The starting design was a 79-residue minibinder that laid two helices against its target, an HTH merR-type domain-containing protein from Actinomycetes. All structures and effects described here were determined by computation, not by experiment.

Target: MTVDGTMHIGELAERTGLSLRSLRHWDELGLVHASGRTEGGFRLYSEADEQRVRLIMSMKPFGFTLEELAELADAIEAAPADPLSALPDERATWFRDEMQRRRDKLARQLEDADELLERIRPS

Starting design: EDEDEDEDEDDEDDRLIMALYREAKRANRRAKRSLNRLVAALRNGDGGAAIIAQLFQVDKDIQKVRPLIRQLEYLMDRQ

Predicted starting complex, target first:
Amino acid sequence: MTVDGTMHIGELAERTGLSLRSLRHWDELGLVHASGRTEGGFRLYSEADEQRVRLIMSMKPFGFTLEELAELADAIEAAPADPLSALPDERATWFRDEMQRRRDKLARQLEDADELLERIRPS
Amino acid sequence: EDEDEDEDEDDEDDRLIMALYREAKRANRRAKRSLNRLVAALRNGDGGAAIIAQLFQVDKDIQKVRPLIRQLEYLMDRQ
Repeated sequence: MTVDGTMHIGELAERTGLSLRSLRHWDELGLVHASGRTEGGFRLYSEADEQRVRLIMSMKPFGFTLEELAELADAIEAAPADPLSALPDERATWFRDEMQRRRDKLARQLEDADELLERIRPS
Repeated sequence: EDEDEDEDEDDEDDRLIMALYREAKRANRRAKRSLNRLVAALRNGDGGAAIIAQLFQVDKDIQKVRPLIRQLEYLMDRQ
């Protein structure tokens, strides 16, 4: 049933590791859109759709809502060199501030880890 | 004889502590390299998608360090 590099939802789930239930849910929410349909109406997904699912999955654990992840994924696809330029100014500012806050938090966590390892260095 | 068993157990604890410390240091160095790549990408003006992906990779690498440090602290506090 796969045609010209397209796949059904079952193969997409297998390739990405996302459950069929989650993929249907994401499609309903607009996080991923089928690239086409068979003559029987079954959804077909492309390799670009797979890449989008993988992108959203990689970002999901880190505190963004699914709607924010879709917004960010859309921006990345529209303007990969400068994704925030594809957003309204207020949203671009929000994402920029959030990314800066996360970077600062990660840098502090790494600095803390360095200090702890120096303090507990076995002799 | 009983003292020999105690000495063997102390030596084994020391080996475990040293092995765990080395693993924690390796994981921490990996996380530091990951952060440095993020900083370099920002300075070079790399595409925003790459910067976003690298940010999430840094978080993933740092999260591998924390449990190793906790376990190391636990083992050393028992001495």

The binder's first helix followed the target's C-terminal helix, from Arg103 to the Pro122 just beyond it. The second began beside the target's Pro80 loop, crossed a hydrophobic patch around Phe62 and Met99, and ran on to Ile120. Each variant was made from, and compared with, the best design so far, called the working design.

The first variant combined A24V and N28Q. Binder Ala24 had grazed target Leu117, and binder Asn28 had hydrogen-bonded to target Asp114. Together the edits gave a lower predicted affinity. Val24 met Leu117, and Gln28 kept the bond while reaching the target's Leu110 backbone, but binder Ile69 lost Leu117. The larger side chains may have shifted the helices' fit.

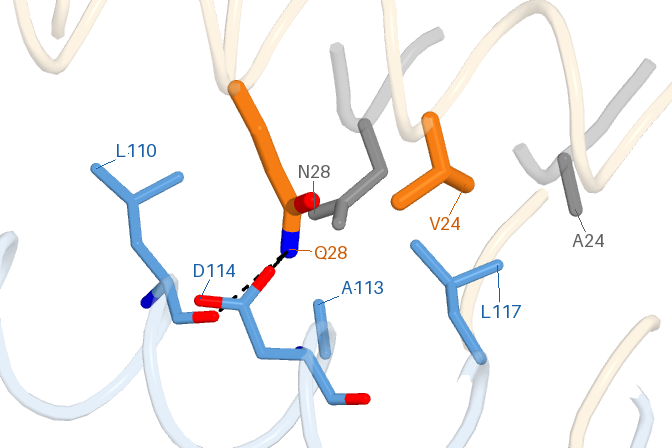
N28Q and A24V near target Leu110, Asp114 and Leu117, with old side chains gray, new ones orange and target residues blue. Dashes in these pictures mark polar contacts in a single prediction; the description keeps to bonds found in a majority of the models.

G48S and D59T altered the second helix, where Gly48 had made backbone hydrogen bonds to target Pro80 and Ala81, and Asp59 had rested on target Phe62 and Leu106. This variant was predicted to bind more strongly and became the working design. Ser48 hydrogen-bonded to target Asp82 and the Leu84 backbone, while Thr59 touched target Pro61. Either anchoring the loop or removing a charge from hydrophobic surroundings could explain the gain.

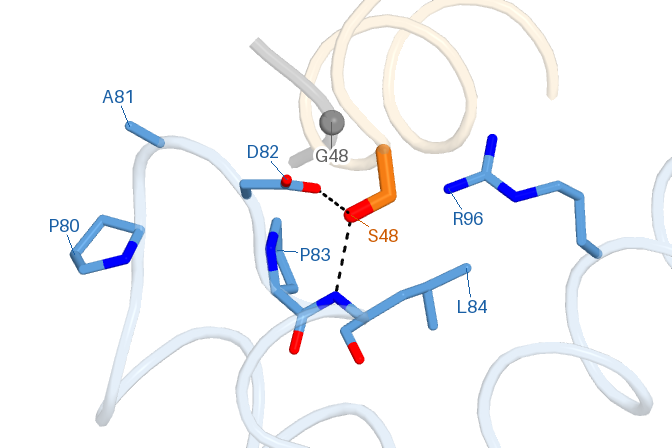
G48S beside the target's Pro80 to Leu84 stretch.

A24H and L38R replaced binder residues lying against target Leu117 and Arg103, respectively. The modelled interaction lost much of its strength, and the binder could not be placed reliably. Histidine may have crowded Leu117, or arginine may have been repelled by Arg103, but no contacts were available to tell.

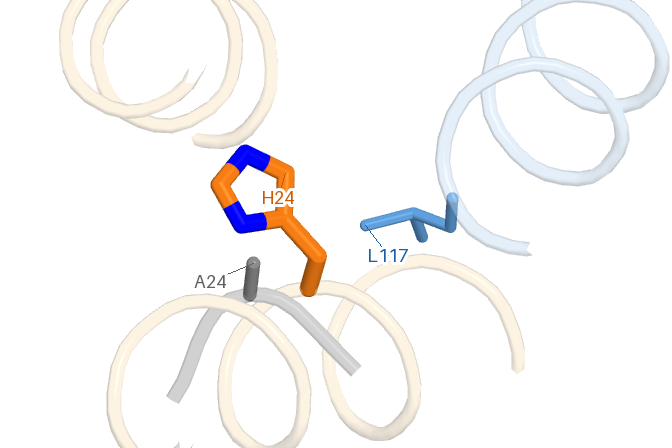
A24H with target Leu117.

Next came A31Q, at an alanine touching target Leu110, and S48A, at the serine bonded to target Asp82 and Leu84. Modelling indicated a greatly weakened interface, with no dependable binding arrangement. Alanine lacks the hydroxyl that serine offered the loop, although glutamine might also have been too large against Leu110.

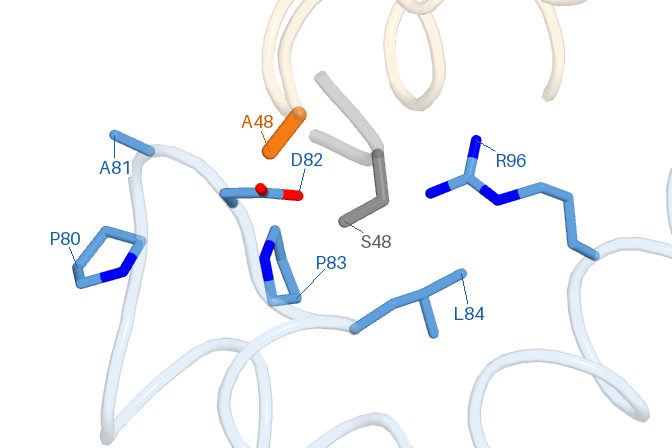
S48A near target Asp82 and Leu84, with the variant superimposed on the earlier design's pose.

G47P changed the binder's connecting loop, where glycine had only skimmed target Ala81 and Asp82. The variant was expected to bind better and was carried forward. Pro47 made equally little contact, though binder Gln63 now reached target Pro61. Proline restricts the backbone, so it may have steadied the turn that presents Ser48.

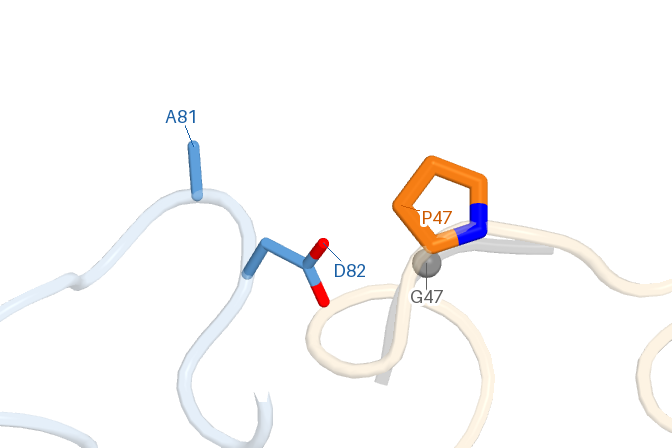
G47P beside target Ala81 and Asp82.

L35V and L42F modified first-helix leucines, the former against target Ala107 and Leu110, the latter against target Gln100 and Arg103. Predicted affinity was roughly conserved, and the edits were not retained. Val35 kept the same partners, Phe42 extended to target Arg96 and Met99, and salt bridges appeared with target Glu111 and Glu118. The added contacts brought no evident advantage.

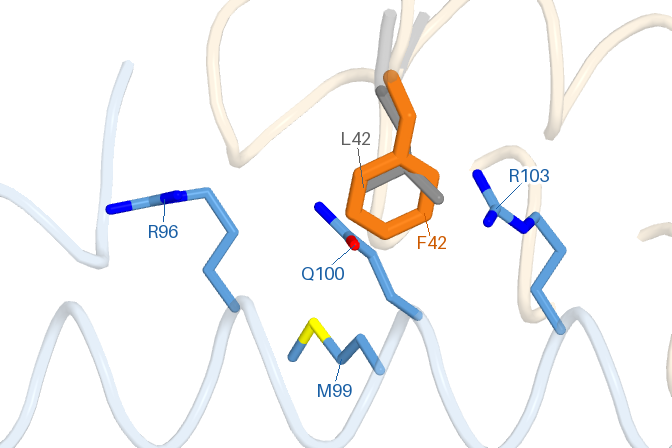
L42F among target Arg96, Met99, Gln100 and Arg103.

Y21Q was paired with A49V. Binder Tyr21 had covered target Leu117, Arg121 and Pro122, and binder Ala49 had touched target Ala81. Computed binding was weaker than for the working design. Gln21 hydrogen-bonded to the target backbone at Leu117 and Ile120, while Val49 added target Pro80 and Pro83. These gains perhaps could not replace the broad surface of the aromatic ring.

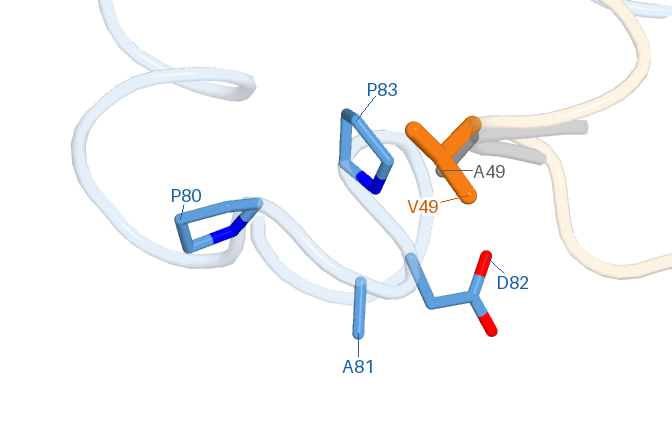
A49V against target Pro80, Ala81 and Pro83.

N28H and P47A replaced the asparagine bonded to target Asp114 and the proline near target Ala81. The predicted interaction lost considerable strength. His28 spread between target Leu110 and Leu117, but neither it nor binder Lys32 bonded to Asp114. Ala47 touched target Leu84, and binder Ser48 lost its backbone bond to target Asp82. Polar anchors had thus been disturbed at separate sites, and either loss could have contributed.

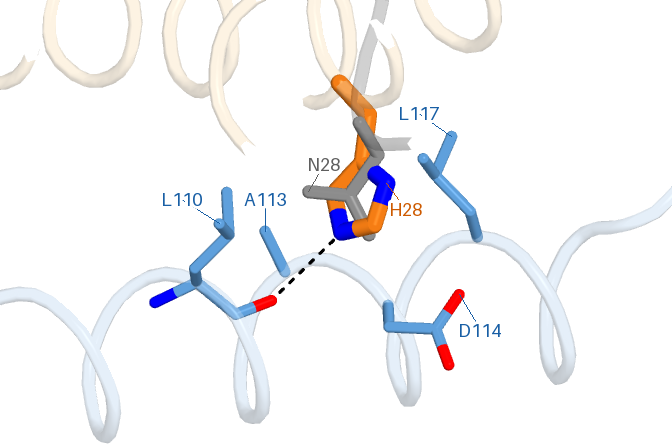
N28H among target Leu110, Ala113, Asp114 and Leu117.

L55I and I69V concerned the second helix, where Leu55 had contacted target Phe62 and Ile69 had contacted target Ala113, Leu116 and Leu117. The pair weakened the modelled interface. Ile55 added target Met59 and Met99, but binder Phe56 lost Phe62, and Val69 kept only Leu116. Branching near the backbone at 55 may have disturbed the neighbouring packing, while valine seemed too short for its site.

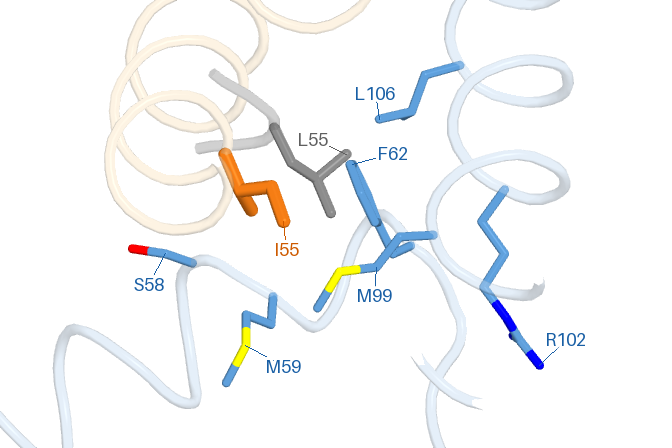
L55I near target Met59, Phe62 and Met99.

K32L and V39K were then combined. Binder Lys32 had touched target Leu110 and formed a salt bridge with Asp114, and binder Val39 had adjoined target Arg103. The variant was predicted to bind about as well and was not kept. Leu32 retained Leu110 without the bridge, and Lys39 still lay along Arg103, suggesting that both positions tolerated a change in charge.

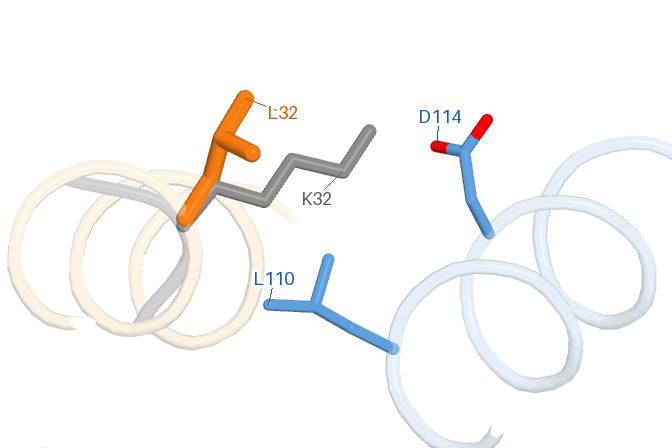
K32L with target Leu110 and Asp114.

I17V was combined with L55I, at binder residues that had met target Pro122 and Phe62, respectively. Predicted affinity was severely compromised. Val17 and Ile55 kept those partners and Ile55 added target Met99, while binder Leu42 lost target Gln100. Such modest changes did not explain so large a drop, although L55I had now appeared in two weaker variants.

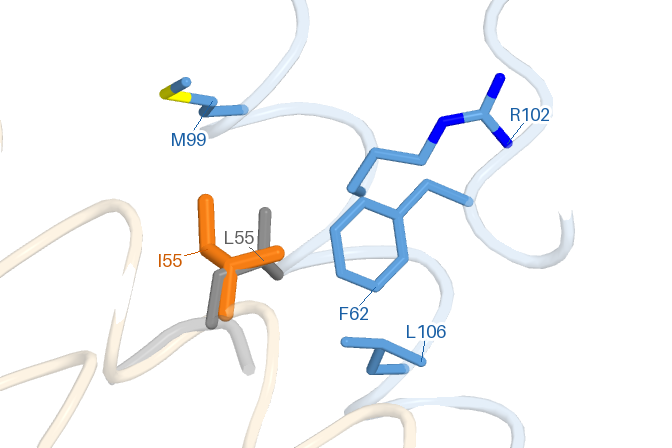
L55I near target Phe62, Met99 and Leu106.

In the L35Q and E73L variant, the replaced leucine had rested on target Ala107 and Leu110, and the glutamate had brushed target Leu116 and Ile120. Binding was computed to be less strong. Gln35 kept its neighbours and bonded to the target's Arg103 backbone, Leu73 met Ile120, and binder Ala31 lost Leu110. Since valine had been tolerated at 35, an amide may have been too polar for this site.

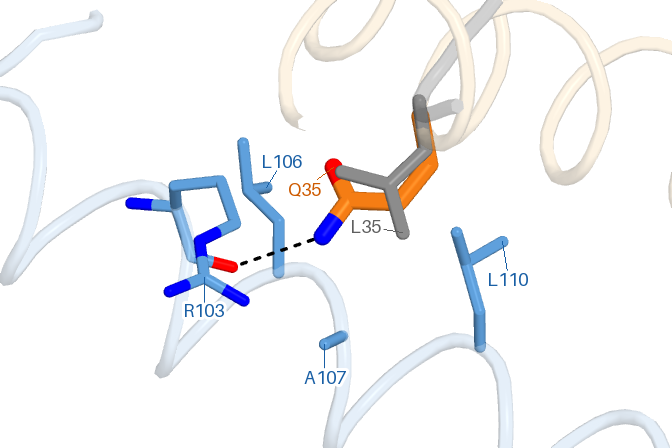
L35Q among target Arg103, Ala107 and Leu110.

I17F and Y21N faced the target's C-terminus, where binder Ile17 had touched Pro122 and binder Tyr21 had spanned Leu117, Arg121 and Pro122. The modelled interaction lost strength. Phe17 moved to target Ile120, and Asn21 scarcely reached the target. As with glutamine at 21, losing the ring was a plausible cause.

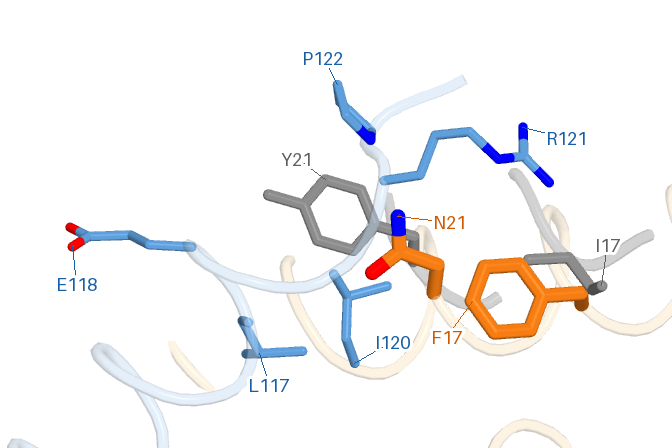
Y21N and I17F near target Leu117, Ile120, Arg121 and Pro122.

M18H and K25R altered binder residues resting on target Pro122 and Leu117, respectively. Modelling left the interface about as strong, and the working design stood. His18 retained Pro122, and Arg25 approached the like charge of target Arg121. Any repulsion may have been offset by a new hydrogen bond from binder Tyr21 to the Leu117 backbone.

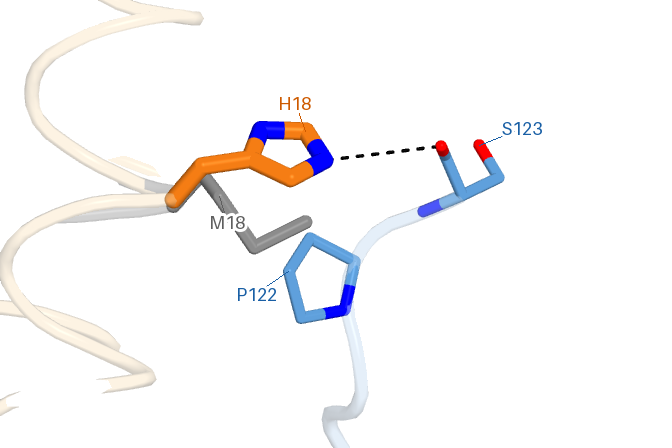
M18H beside target Pro122 and Ser123.

I52V and I69L changed the binder isoleucines set against target Ile76, Pro83 and Met99 and against target Ala113, Leu116 and Leu117, respectively. The variant was expected to bind far worse. Val52 reached only Met99, whereas Leu69 kept all its partners. An underfilled pocket at 52 was the likelier cause, though the edits were not tested separately.

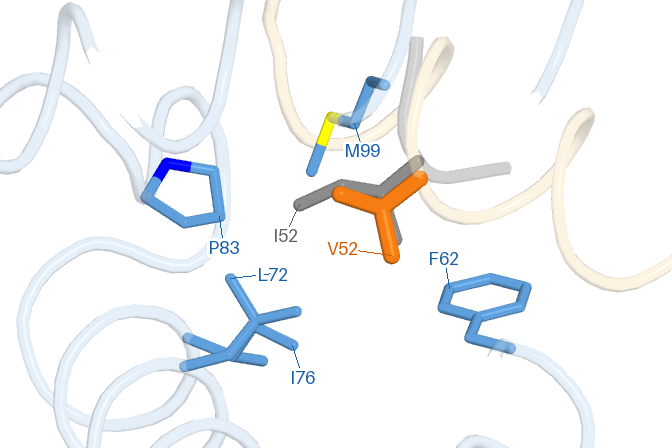
I52V near target Ile76, Pro83 and Met99.

F56I and I62Q followed. Binder Phe56 had contacted target Ser58 and Phe62, and binder Ile62 had contacted target Leu106 and Leu110. Predicted affinity improved, and both edits entered the working design. Ile56 added target Met59, Gln62 kept both leucines, and binder Leu55 regained target Met99. The smaller side chain at 56 may have let the helix settle more closely, but neither edit could be credited alone.

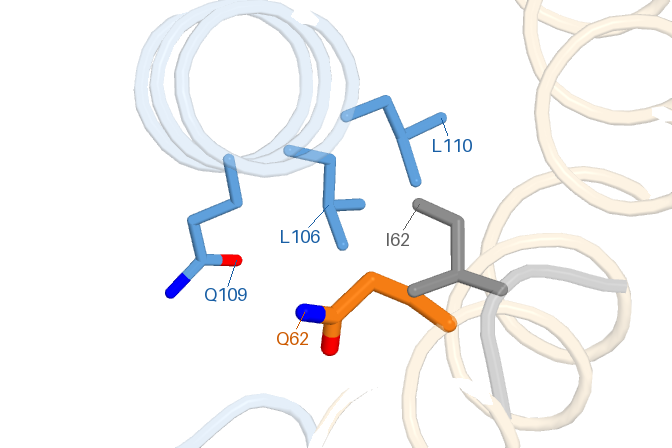
I62Q beside target Leu106, Gln109 and Leu110.

K32S removed the binder lysine that touched target Leu110 and paired with Asp114. The variant was computed to bind about as strongly as the working design and was not adopted. Ser32 made only marginal contact with Leu110. Binder Asn28 lost its bond to Asp114, but binder Lys25 took over the salt bridge, possibly compensating. As K32L had suggested, the lysine appeared dispensable.

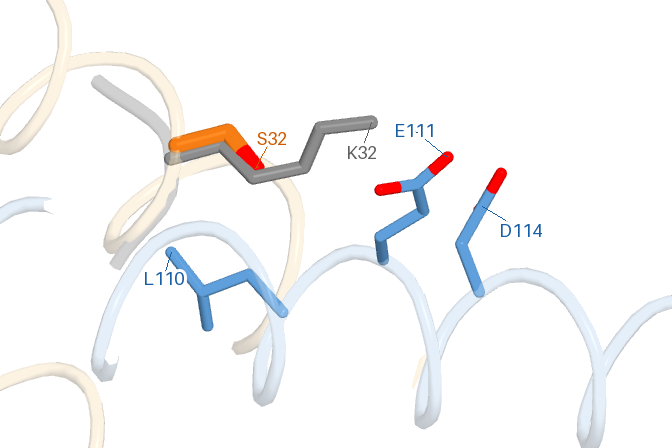
K32S near target Leu110, Glu111 and Asp114.

P47W and S48I replaced the proline skirting target Ala81 and Asp82 and the serine bonded to target Asp82 and Leu84. The predicted interaction lost a great deal of strength. Trp47 lay over target Pro80, Ala81 and Pro83, and Ile48 met Pro83, Leu84 and Met99. However, the serine's hydrogen bonds were gone, and binder Ile52 lost target Ile76 and Pro83. The added bulk had probably pushed Ile52 from its pocket.

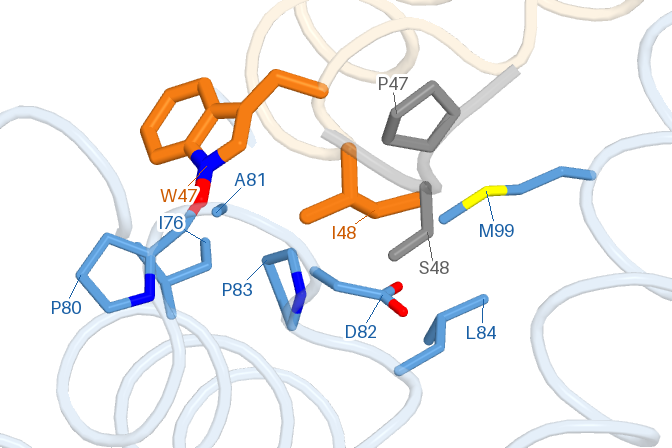
S48I and P47W near target Ile76, Pro80, Pro83, Leu84 and Met99.

The best design overall carried G47P, G48S, F56I, D59T and I62Q. Its interface was modelled with confidence, and it was predicted to bind far better than the starting design.

Final design: EDEDEDEDEDDEDDRLIMALYREAKRANRRAKRSLNRLVAALRNGDPSAAIIAQLIQVTKDQQKVRPLIRQLEYLMDRQ

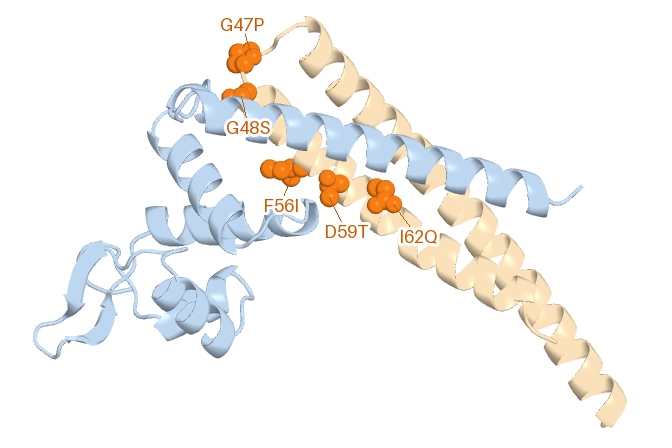
The final complex, with the target pale blue, the binder pale orange and side chains that differ from the start as orange spheres.

For this target, the predictions favored a hydrophobic interface anchored by small polar side chains, although most positions were judged only from paired edits. At the target's Asp82 loop, they favored a rigid proline at binder position 47 and a hydrogen-bonding serine at 48. In the neighbouring hydrophobic patch, they favored isoleucine at 52 against target Ile76, Pro83 and Met99, leucine at 55, and isoleucine at 56 by target Phe62, accompanied by neutral threonine at 59 and glutamine at 62. Along the target's C-terminal helix, the preferred binder residues were an aromatic at 21, alanine at 24 and 31, asparagine at 28 facing target Asp114, a nonpolar side chain at 35, and isoleucine at 69. Binder positions 18, 25, 32, 39 and 42 tolerated the changes tried. The predictions argued against enlarging 24 or 28, shortening 52 or 69, placing isoleucine at 55, and trading the proline and serine for hydrophobic bulk, even where such edits added contacts.